Shaping a small helical binder against HypA

A phenylalanine near the very start of the chain is the landmark of this site on HypA, a hydrogenase maturation factor from a Chthoniobacterales bacterium. Around it lies a mostly helical surface where hydrophobic side chains mix with serines and acidic residues.

The target sequence: MHEFSIASGLIEKLLDFAEKNPDKKLVEVRVAIGEFTQIEEEQLRFCYESIISEMPIAGSTLTIEAVLGKVACPHCSYSGPPKYWEGVISGTPIATLECPRCGKAARASEGEECAIRSVRYTQPNEITELTR

The starting design, a 94-residue minibinder: DEDEEEEEEFFEEFLEQMEEQINRLEKKTKKGGGKKQKRKVLIARQFNKKMRKDPKNRKKVRKSFNEFIEYILDLIKELFSDEELEELEEEEED

Predicted starting complex, target first:
């Protein structure tokens, strides 16, 4: 679990943005969070909201865009959705880096994202994309 | 329940100790800390303040407390010399 580390890193970047753009009021930050990161969205949002409450970026919304996992198998050339663990006690299947066709280890081709996609603010000149 | 009350006292003492470390870090950064370090100390301050102010939310982020500790320890190692670290350890034991 690394939601605090992710939130603190996001906030550092957003505070740098706010310092460089003092006439803009941050309203929303959109982040892509891949399925393989195993980041709990509610905990990440709570950490973010807890830390920013008395900062210049207070009141901004963290919007999390979930990115489904995909794997590529170097052994059988499978490319597509991962194998999920069907122990459904939690009610949510867990994505694995196991090839669903041959059962060997596959690599993630999508689903490891943890990056800012865009920010929104109240000025006419909107910053529509930030990388990382 | 006694277990719930004892857990709350543990968190209160822990958060108070973290606040003391944050106070030391703030003082140190005023003397010579960079902007990045001052921001990290502010982040630590805000997290600690929220957890002290709103105890019902502590369970939501219980797993983040280890990361929070490491965050503060890393800042201490960045800002204090080996001799200063030794002095801080002695003060904490007292």
């Amino acid at each position: 679990m690394h939601e605090f580390s992710i939130a603190s890193g996001l906030i550092e970047k957003l505070l740098d943005f706010a310092e460089k753009n003092p006439d803009k009021k941050l309203v929303e930050v959109r982040v892509a969070i891949g399925e393989f990161t195993q980041i709990e969205e509610e905990q990440l949002r709570f950490c973010y909201e807890s830390i920013i409450s008395e900062m210049p970026i207070a009141g901004s919304t963290l919007t999390i865009e979930a990115v489904l996992g995909k794997v590529a198998c170097p052994h059988c050339s499978y490319s597509g959705p991962p194998k999920y663990w069907e122990g459904v006690i939690s009610g949510t299947p867990i994505a694995t880096l196991e090839c669903p066709r041959c059962g060997k280890a596959a690599r993630a081709s999508e689903g490891e994202e943890c990056a800012i996609r865009s920010v929104r603010y109240t000025q006419p000149n909107e910053i529509t994309e930030l990388t990382r | 329940d006694e277990d719930e009350e004892e857990e709350e006292e543990f968190f209160e003492e822990f958060l108070e100790q973290m606040e003391e470390q944050i106070n030391r870090l703030e003082k140190k950064t005023k003397k010579g800390g960079g902007k990045k370090q001052k921001r990290k100390v502010l982040i630590a301050r805000q997290f600690n303040k929220k957890m002290r102010k709103d105890p019902k939310n502590r369970k939501k982020v219980r797993k983040s407390f280890n990361e929070f500790i490491e965050y503060i320890l890393d800042l201490i190692k960045e800002l204090f010399s080996d001799e200063e670290l030794e002095e801080l350890e002695e003060e904490e034991e007292d």

The binder's second helix lay across the target's Ile11, Leu15 and Ile51, while its third met the target's N-terminus and both helices reached Phe4 and Phe46. In each trial, a script made substitutions in the parent, meaning the best design so far. All structures and effects on binding here were computed, and none was measured.

The first trial combined K63G and E67D. The binder's Lys63 had only grazed the target's Glu40, while Glu67 hydrogen-bonded to the backbone of His2, Phe4 and Ser5. Predicted affinity was higher, and this variant became the parent. Gly63 made no steady contact, but Asp67 packed against the same N-terminal residues and hydrogen-bonded to Ser5, and the binder's Ile43 and Ser64 gained contact with Phe4. A shorter acid may have let the helix settle closer, though either substitution could have been responsible.

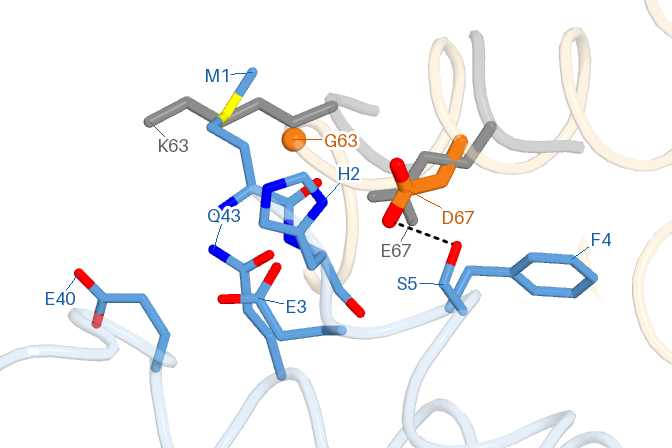
E67D and K63G near the target's His2, Phe4, Ser5 and Glu40, with old side chains gray, new ones orange and target residues blue. In every panel, a dashed line is a polar contact in that particular model; a bond that most other predictions lack is treated as absent in the text.

Next came I43R, F47M, K60W and D67Y. The binder's Ile43 and Phe47 had shared the target's Phe4 and Ile51, Lys60 had leaned on Phe46, and Asp67 had held Ser5. Modeled binding was severely impaired, and no reliable pose emerged. Putting arginine's charge into a hydrophobic patch was one plausible cause among several.

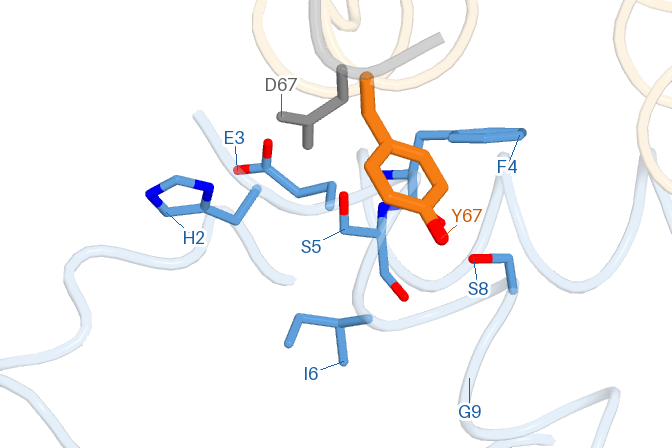
D67Y, laid onto the parent's pose, beside the target's His2, Phe4 and Ser5.

The third trial made R39G, K40G, M51I and F68D. The binder's Arg39 had formed salt bridges with the target's Asp16 and Glu19, Lys40 had touched Glu12, Met51 had brushed Phe46, and Phe68 had rested on Phe4. Predicted affinity fell sharply, and the binder could not be placed with confidence. Adjacent glycines may have loosened the helix, and aspartate was probably a poor neighbor for an aromatic ring.

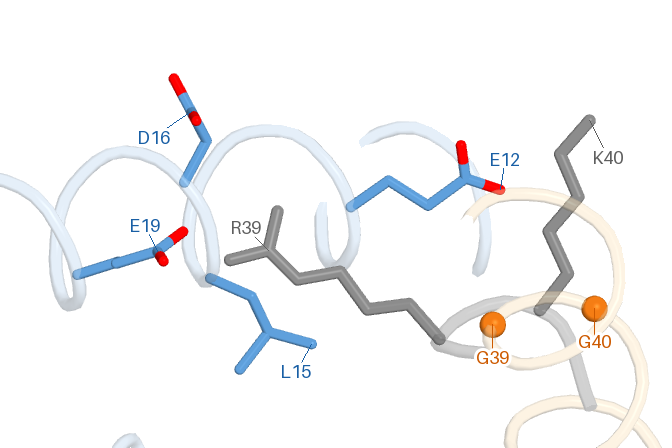
R39G and K40G, laid onto the parent's pose, near the target's Glu12, Asp16 and Glu19.

N57T, G63K, F68M and Y71F followed. The binder's Asn57 had touched the target's Phe46, Gly63 had been free, and Phe68 and Tyr71 had met Phe4, with Tyr71 also hydrogen-bonding to Glu12. The prediction flagged a likely loss of affinity. Thr57, Met68 and Phe71 kept their packing partners, and Lys63 gained a salt bridge to Glu40. However, the Glu12 bond went with the tyrosine hydroxyl, and the binder's Ser64 let go of Phe4, losses that may have outweighed the new charge pair.

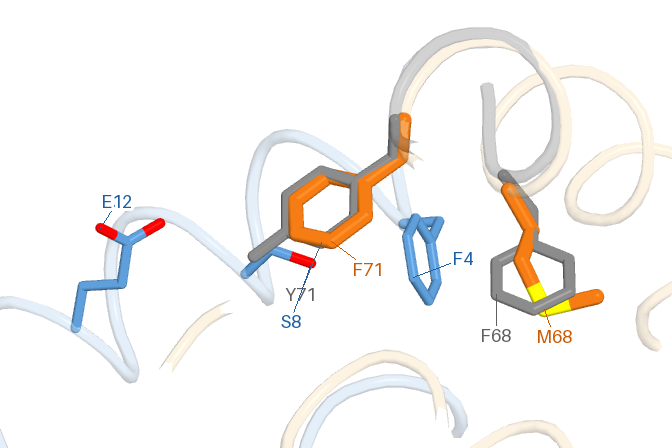
Y71F and F68M beside the target's Phe4, Ser8 and Glu12.

The fifth trial brought K49R, K60R, D67Y and Y71L. The binder's Lys49 had paired with the target's Glu54, Lys60 had touched Phe46, and Asp67 and Tyr71 had lined the stretch from His2 to Glu12. Computed affinity was far lower than the parent's. The arginines preserved the lysines' contacts, but Tyr67 reached only His2 and Leu71 only Phe4. The weakened hold on the target's first helix seemed the likeliest explanation.

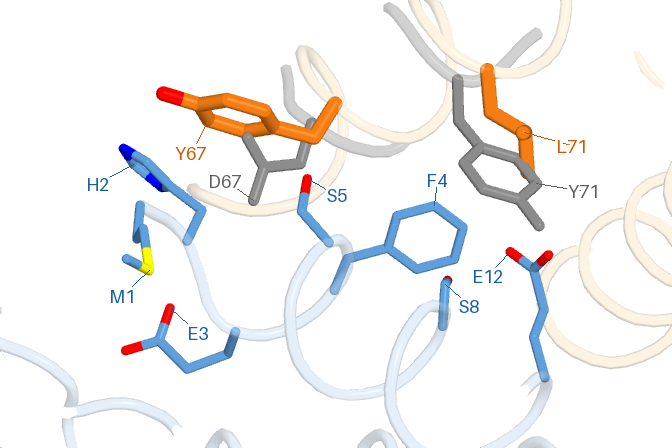
D67Y and Y71L near the target's His2, Phe4, Ser5 and Ser8.

Then came L42Q, I43L, F47E and Y71N. The binder's Leu42 had covered the target's Met55, and the other three had surrounded Phe4. In the model, binding suffered badly and no dependable pose remained. Trading so much hydrophobic surface for polar groups probably left the target's nonpolar patch without a partner.

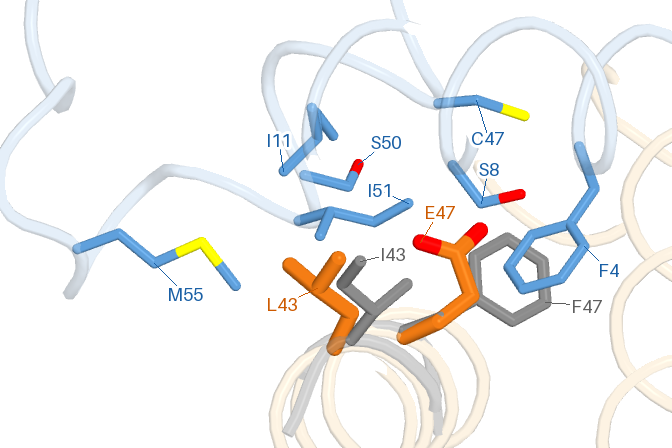
I43L and F47E, laid onto the parent's pose, near the target's Phe4, Ile11 and Ile51.

The seventh trial paired R39L with D67T. The binder's Arg39 had bonded to the target's Leu15 backbone and nearby acids, and Asp67 to Ser5. The variant's predicted affinity dropped steeply. Leu39 still touched Leu15, and Thr67 touched His2 and Ser5, but their hydrogen bonds and salt bridges were gone. Packing alone apparently could not cover both losses at once.

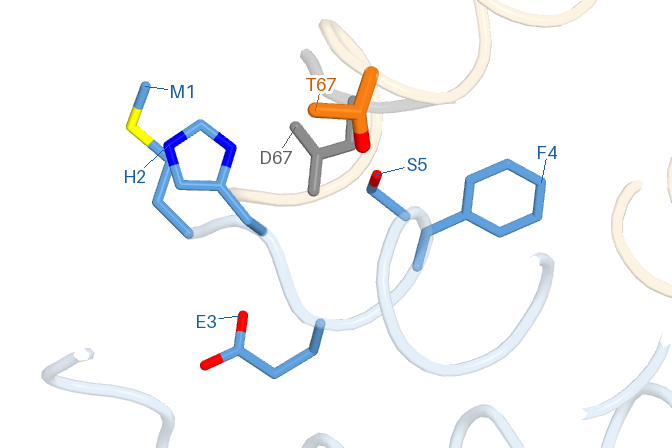
D67T beside the target's His2, Phe4 and Ser5.

I43L returned alongside F47R, R62N and F68Y. The binder's Ile43, Phe47 and Phe68 had all contacted the target's Phe4, while Arg62 had scarcely reached Gln43. This set was flagged for a large predicted loss, with no trustworthy pose. A charge at position 47, facing Phe4 and Ile51, was a reasonable suspect, although the other changes could not be cleared.

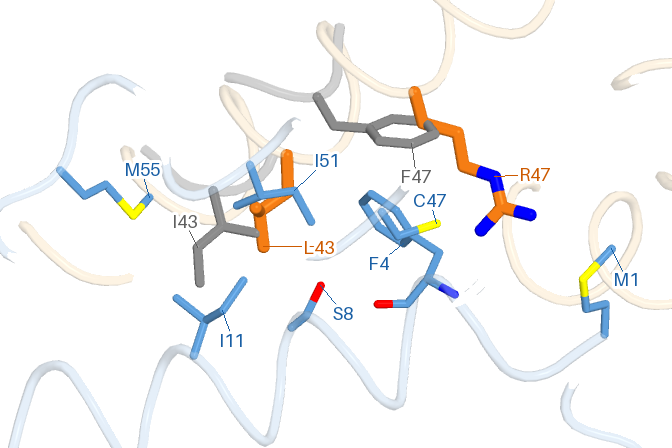
I43L and F47R near the target's Phe4, Ile11 and Ile51.

The ninth trial made Q17K, V61A, S64L and F68V. The binder's Gln17 had no steady target contact, Val61 had touched the target's Phe46 and Cys47, and Ser64 and Phe68 had met Phe4, the serine also bonding to its backbone. Predicted affinity rose, and this became the parent. Leu64 now packed against Phe46 and Cys47, Ala61 kept Phe46, Val68 kept Phe4, and Lys17 stayed clear. The binder's Met51 also regained Phe46, while Tyr71 lost its bond to Glu12. Leucine may have filled a hydrophobic gap, with smaller neighbors making room, but no substitution was tested alone.

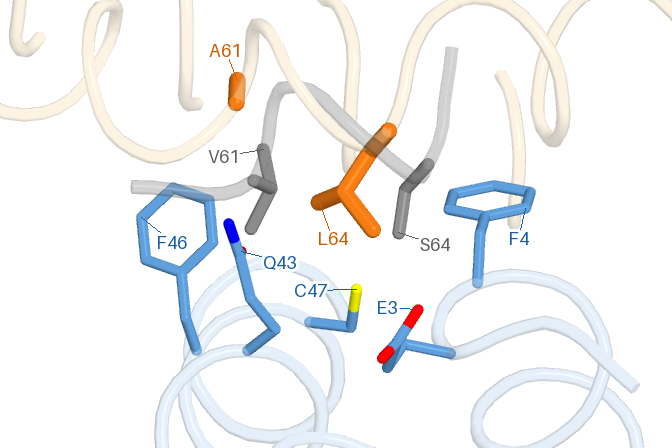
S64L and V61A near the target's Phe4, Phe46 and Cys47.

Q21L and K36R came next. The binder's Gln21 had sat outside the interface, and Lys36 had rested against the target's Glu12. Modeled binding was essentially unaffected, so the parent stayed. Leu21 found no partner, and Arg36 formed a salt bridge with Glu12, perhaps too exposed to water to add much.

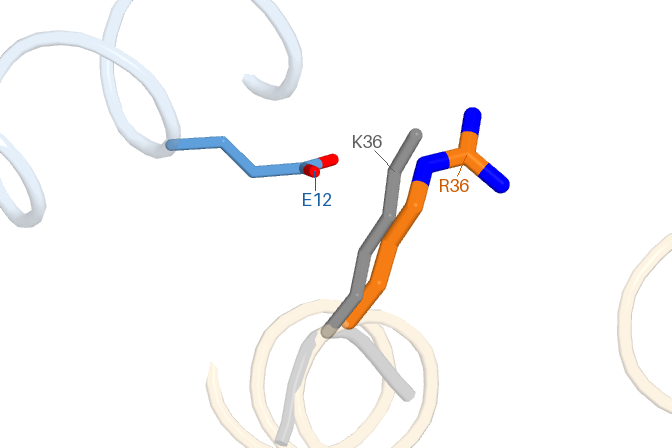
K36R beside the target's Glu12.

The eleventh trial joined R39E and F47I. The binder's Arg39 had paired with the target's Glu19, and Phe47 now spanned Phe4, Phe46, Ser50 and Ile51. Computed affinity decreased greatly. Glu39 sat close to the like charges of Asp16 and Glu19, while Ile47 reached only Phe4. Repulsion and lost packing could each have contributed.

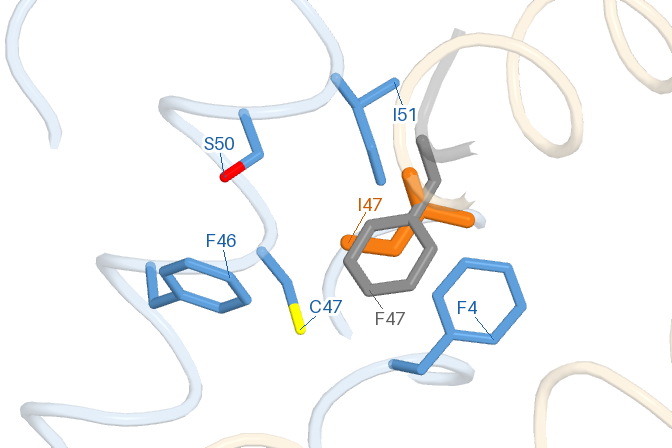
F47I among the target's Phe4, Phe46, Ser50 and Ile51.

K36R was then combined with Q46A, M51L and K60R. The binder's Lys36 had touched the target's Glu12, Gln46 had lain on Ile51 and Met55, and Met51 and Lys60 had flanked Phe46. The prediction suggested little change in affinity, and the parent was kept. Arg36 and Leu51 only skimmed their partners, Ala46 retained Ile51, and Arg60 behaved like the lysine. The contacts given up were presumably minor ones.

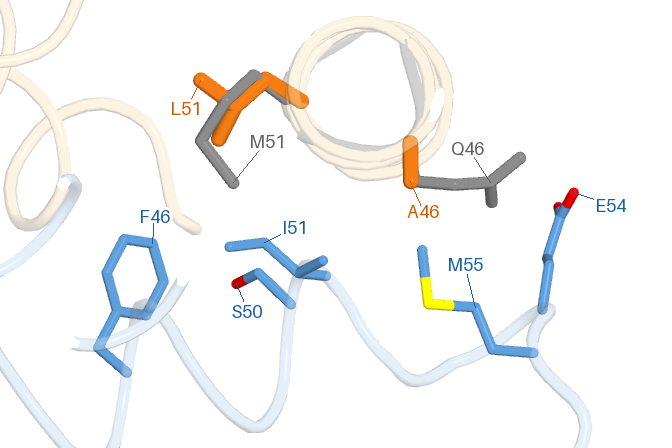
Q46A and M51L near the target's Phe46, Ile51 and Met55.

The thirteenth trial made I43V, F47P, K50D and L64F. The binder's Ile43 had packed against the target's Ser8, Ile11 and Ile51, Phe47 and Lys50 had shared Ser50, and Phe47 and Leu64 had shared Phe46. Predicted affinity was much lower, without a credible pose. Proline probably disrupted the second helix as well as removing its central ring.

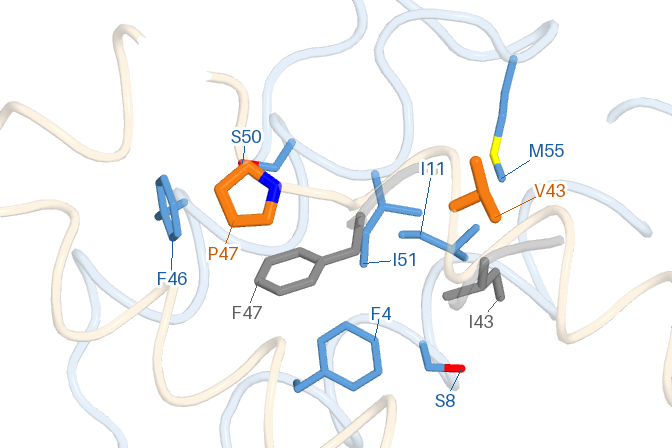
I43V and F47P, laid onto the parent's pose, near the target's Phe4, Ile11 and Ile51.

L42M, K60R, D67H and E70I followed. The binder's Leu42 had touched the target's Met55, Lys60 had met Gln43 and Phe46, and Glu70 had grazed His2. In this parent, Asp67 hydrogen-bonded to Ser5 and to the backbone from Glu3 to Ser5. The changes appeared to impair modeled binding. Met42 kept Met55, Arg60 kept only Phe46, Ile70 made no steady contact, and His67 engaged only His2. A carboxylate suits the free backbone NH groups at the start of a helix, and histidine likely could not copy that cap.

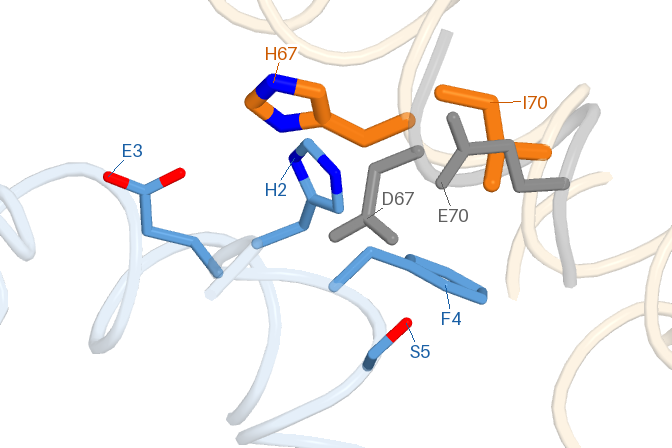
D67H and E70I beside the target's His2, Glu3, Phe4 and Ser5.

The fifteenth trial paired A44V with Y71W. The binder's Ala44 had hardly reached the target's Phe4, while Tyr71 had packed on it and hydrogen-bonded to Ser8. Predicted affinity was maintained, leaving the parent in place. Val44 now packed against Phe4, and Trp71 covered Phe4, Ser5 and Ser8 without the hydrogen bond. Extra packing may have balanced the loss.

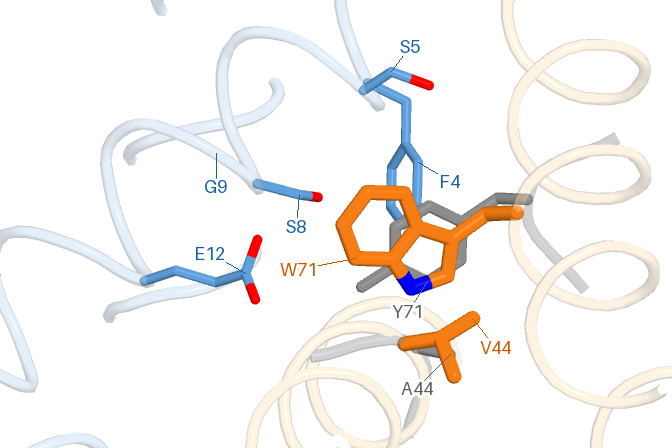
Y71W and A44V near the target's Phe4, Ser5 and Ser8.

Next were R39N and L64V. The binder's Arg39 had held the target's Leu15 and Glu19, and Leu64 had met Phe46 and Cys47. The pair looked roughly neutral for predicted affinity and was not carried forward. Asn39 only brushed Leu15, while Val64 packed against Gln43 and Cys47. Arginine's salt bridge thus seemed dispensable here, which pointed suspicion at D67T in the seventh trial, although that had a different parent.

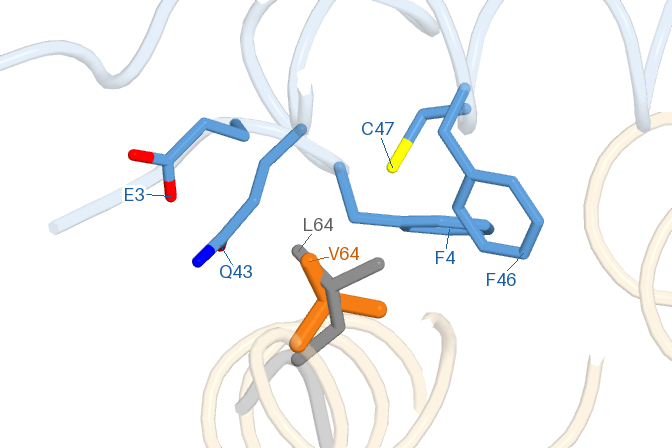
L64V beside the target's Gln43, Phe46 and Cys47.

The seventeenth trial made M51L, N57F, A61E and D67T. The binder's Met51, Asn57 and Ala61 had all contacted the target's Phe46, and Asp67 had capped the first helix. Computed affinity was far lower, and the pose was uncertain. Crowding or charge beside Phe46 could have been at fault, as could the missing cap.

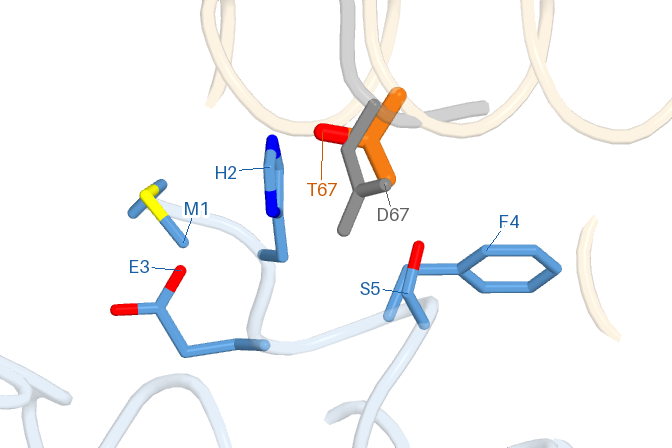
D67T near the target's Glu3, Phe4 and Ser5.

The best design overall came from the ninth trial and carried Q17K, V61A, K63G, S64L, E67D and F68V. Its interface was confidently modeled, and it was predicted to bind better than the start.

Its sequence: DEDEEEEEEFFEEFLEKMEEQINRLEKKTKKGGGKKQKRKVLIARQFNKKMRKDPKNRKKARGLFNDVIEYILDLIKELFSDEELEELEEEEED

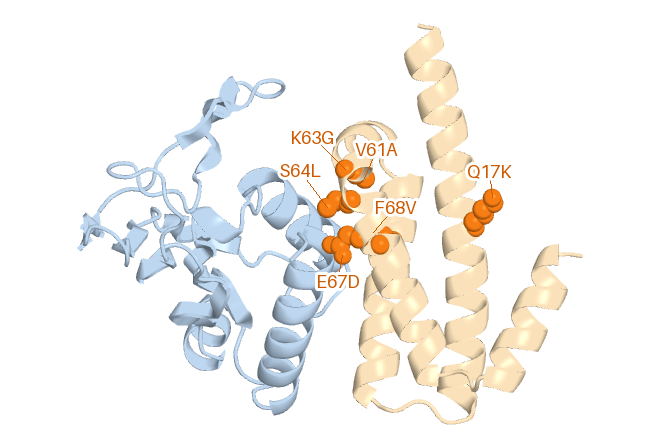
The final complex, with the target pale blue, the binder pale orange and side chains that differ from the start as orange spheres.

The predictions favored a hydrophobic center, with the binder's Ile43 and Phe47 covering the target's Phe4, Ile11, Phe46 and Ile51. Every variant that replaced Phe47 fared far worse, though always with other changes present. Beside it, they favored leucine or valine at binder position 64 against the target's Cys47, with compact Ala61 and Val68 nearby. At position 67 they favored an aspartate capping the target's first helix, and at 71 a tyrosine or tryptophan across Phe4 and Ser8.

The rim looked more forgiving, with binder positions 36, 46, 51 and 60 accepting modest changes and 39 accepting asparagine. The modeled results argued against charges or proline in the hydrophobic center, an acid facing the target's Asp16 and Glu19, and giving up the carboxylate that meets its N-terminus.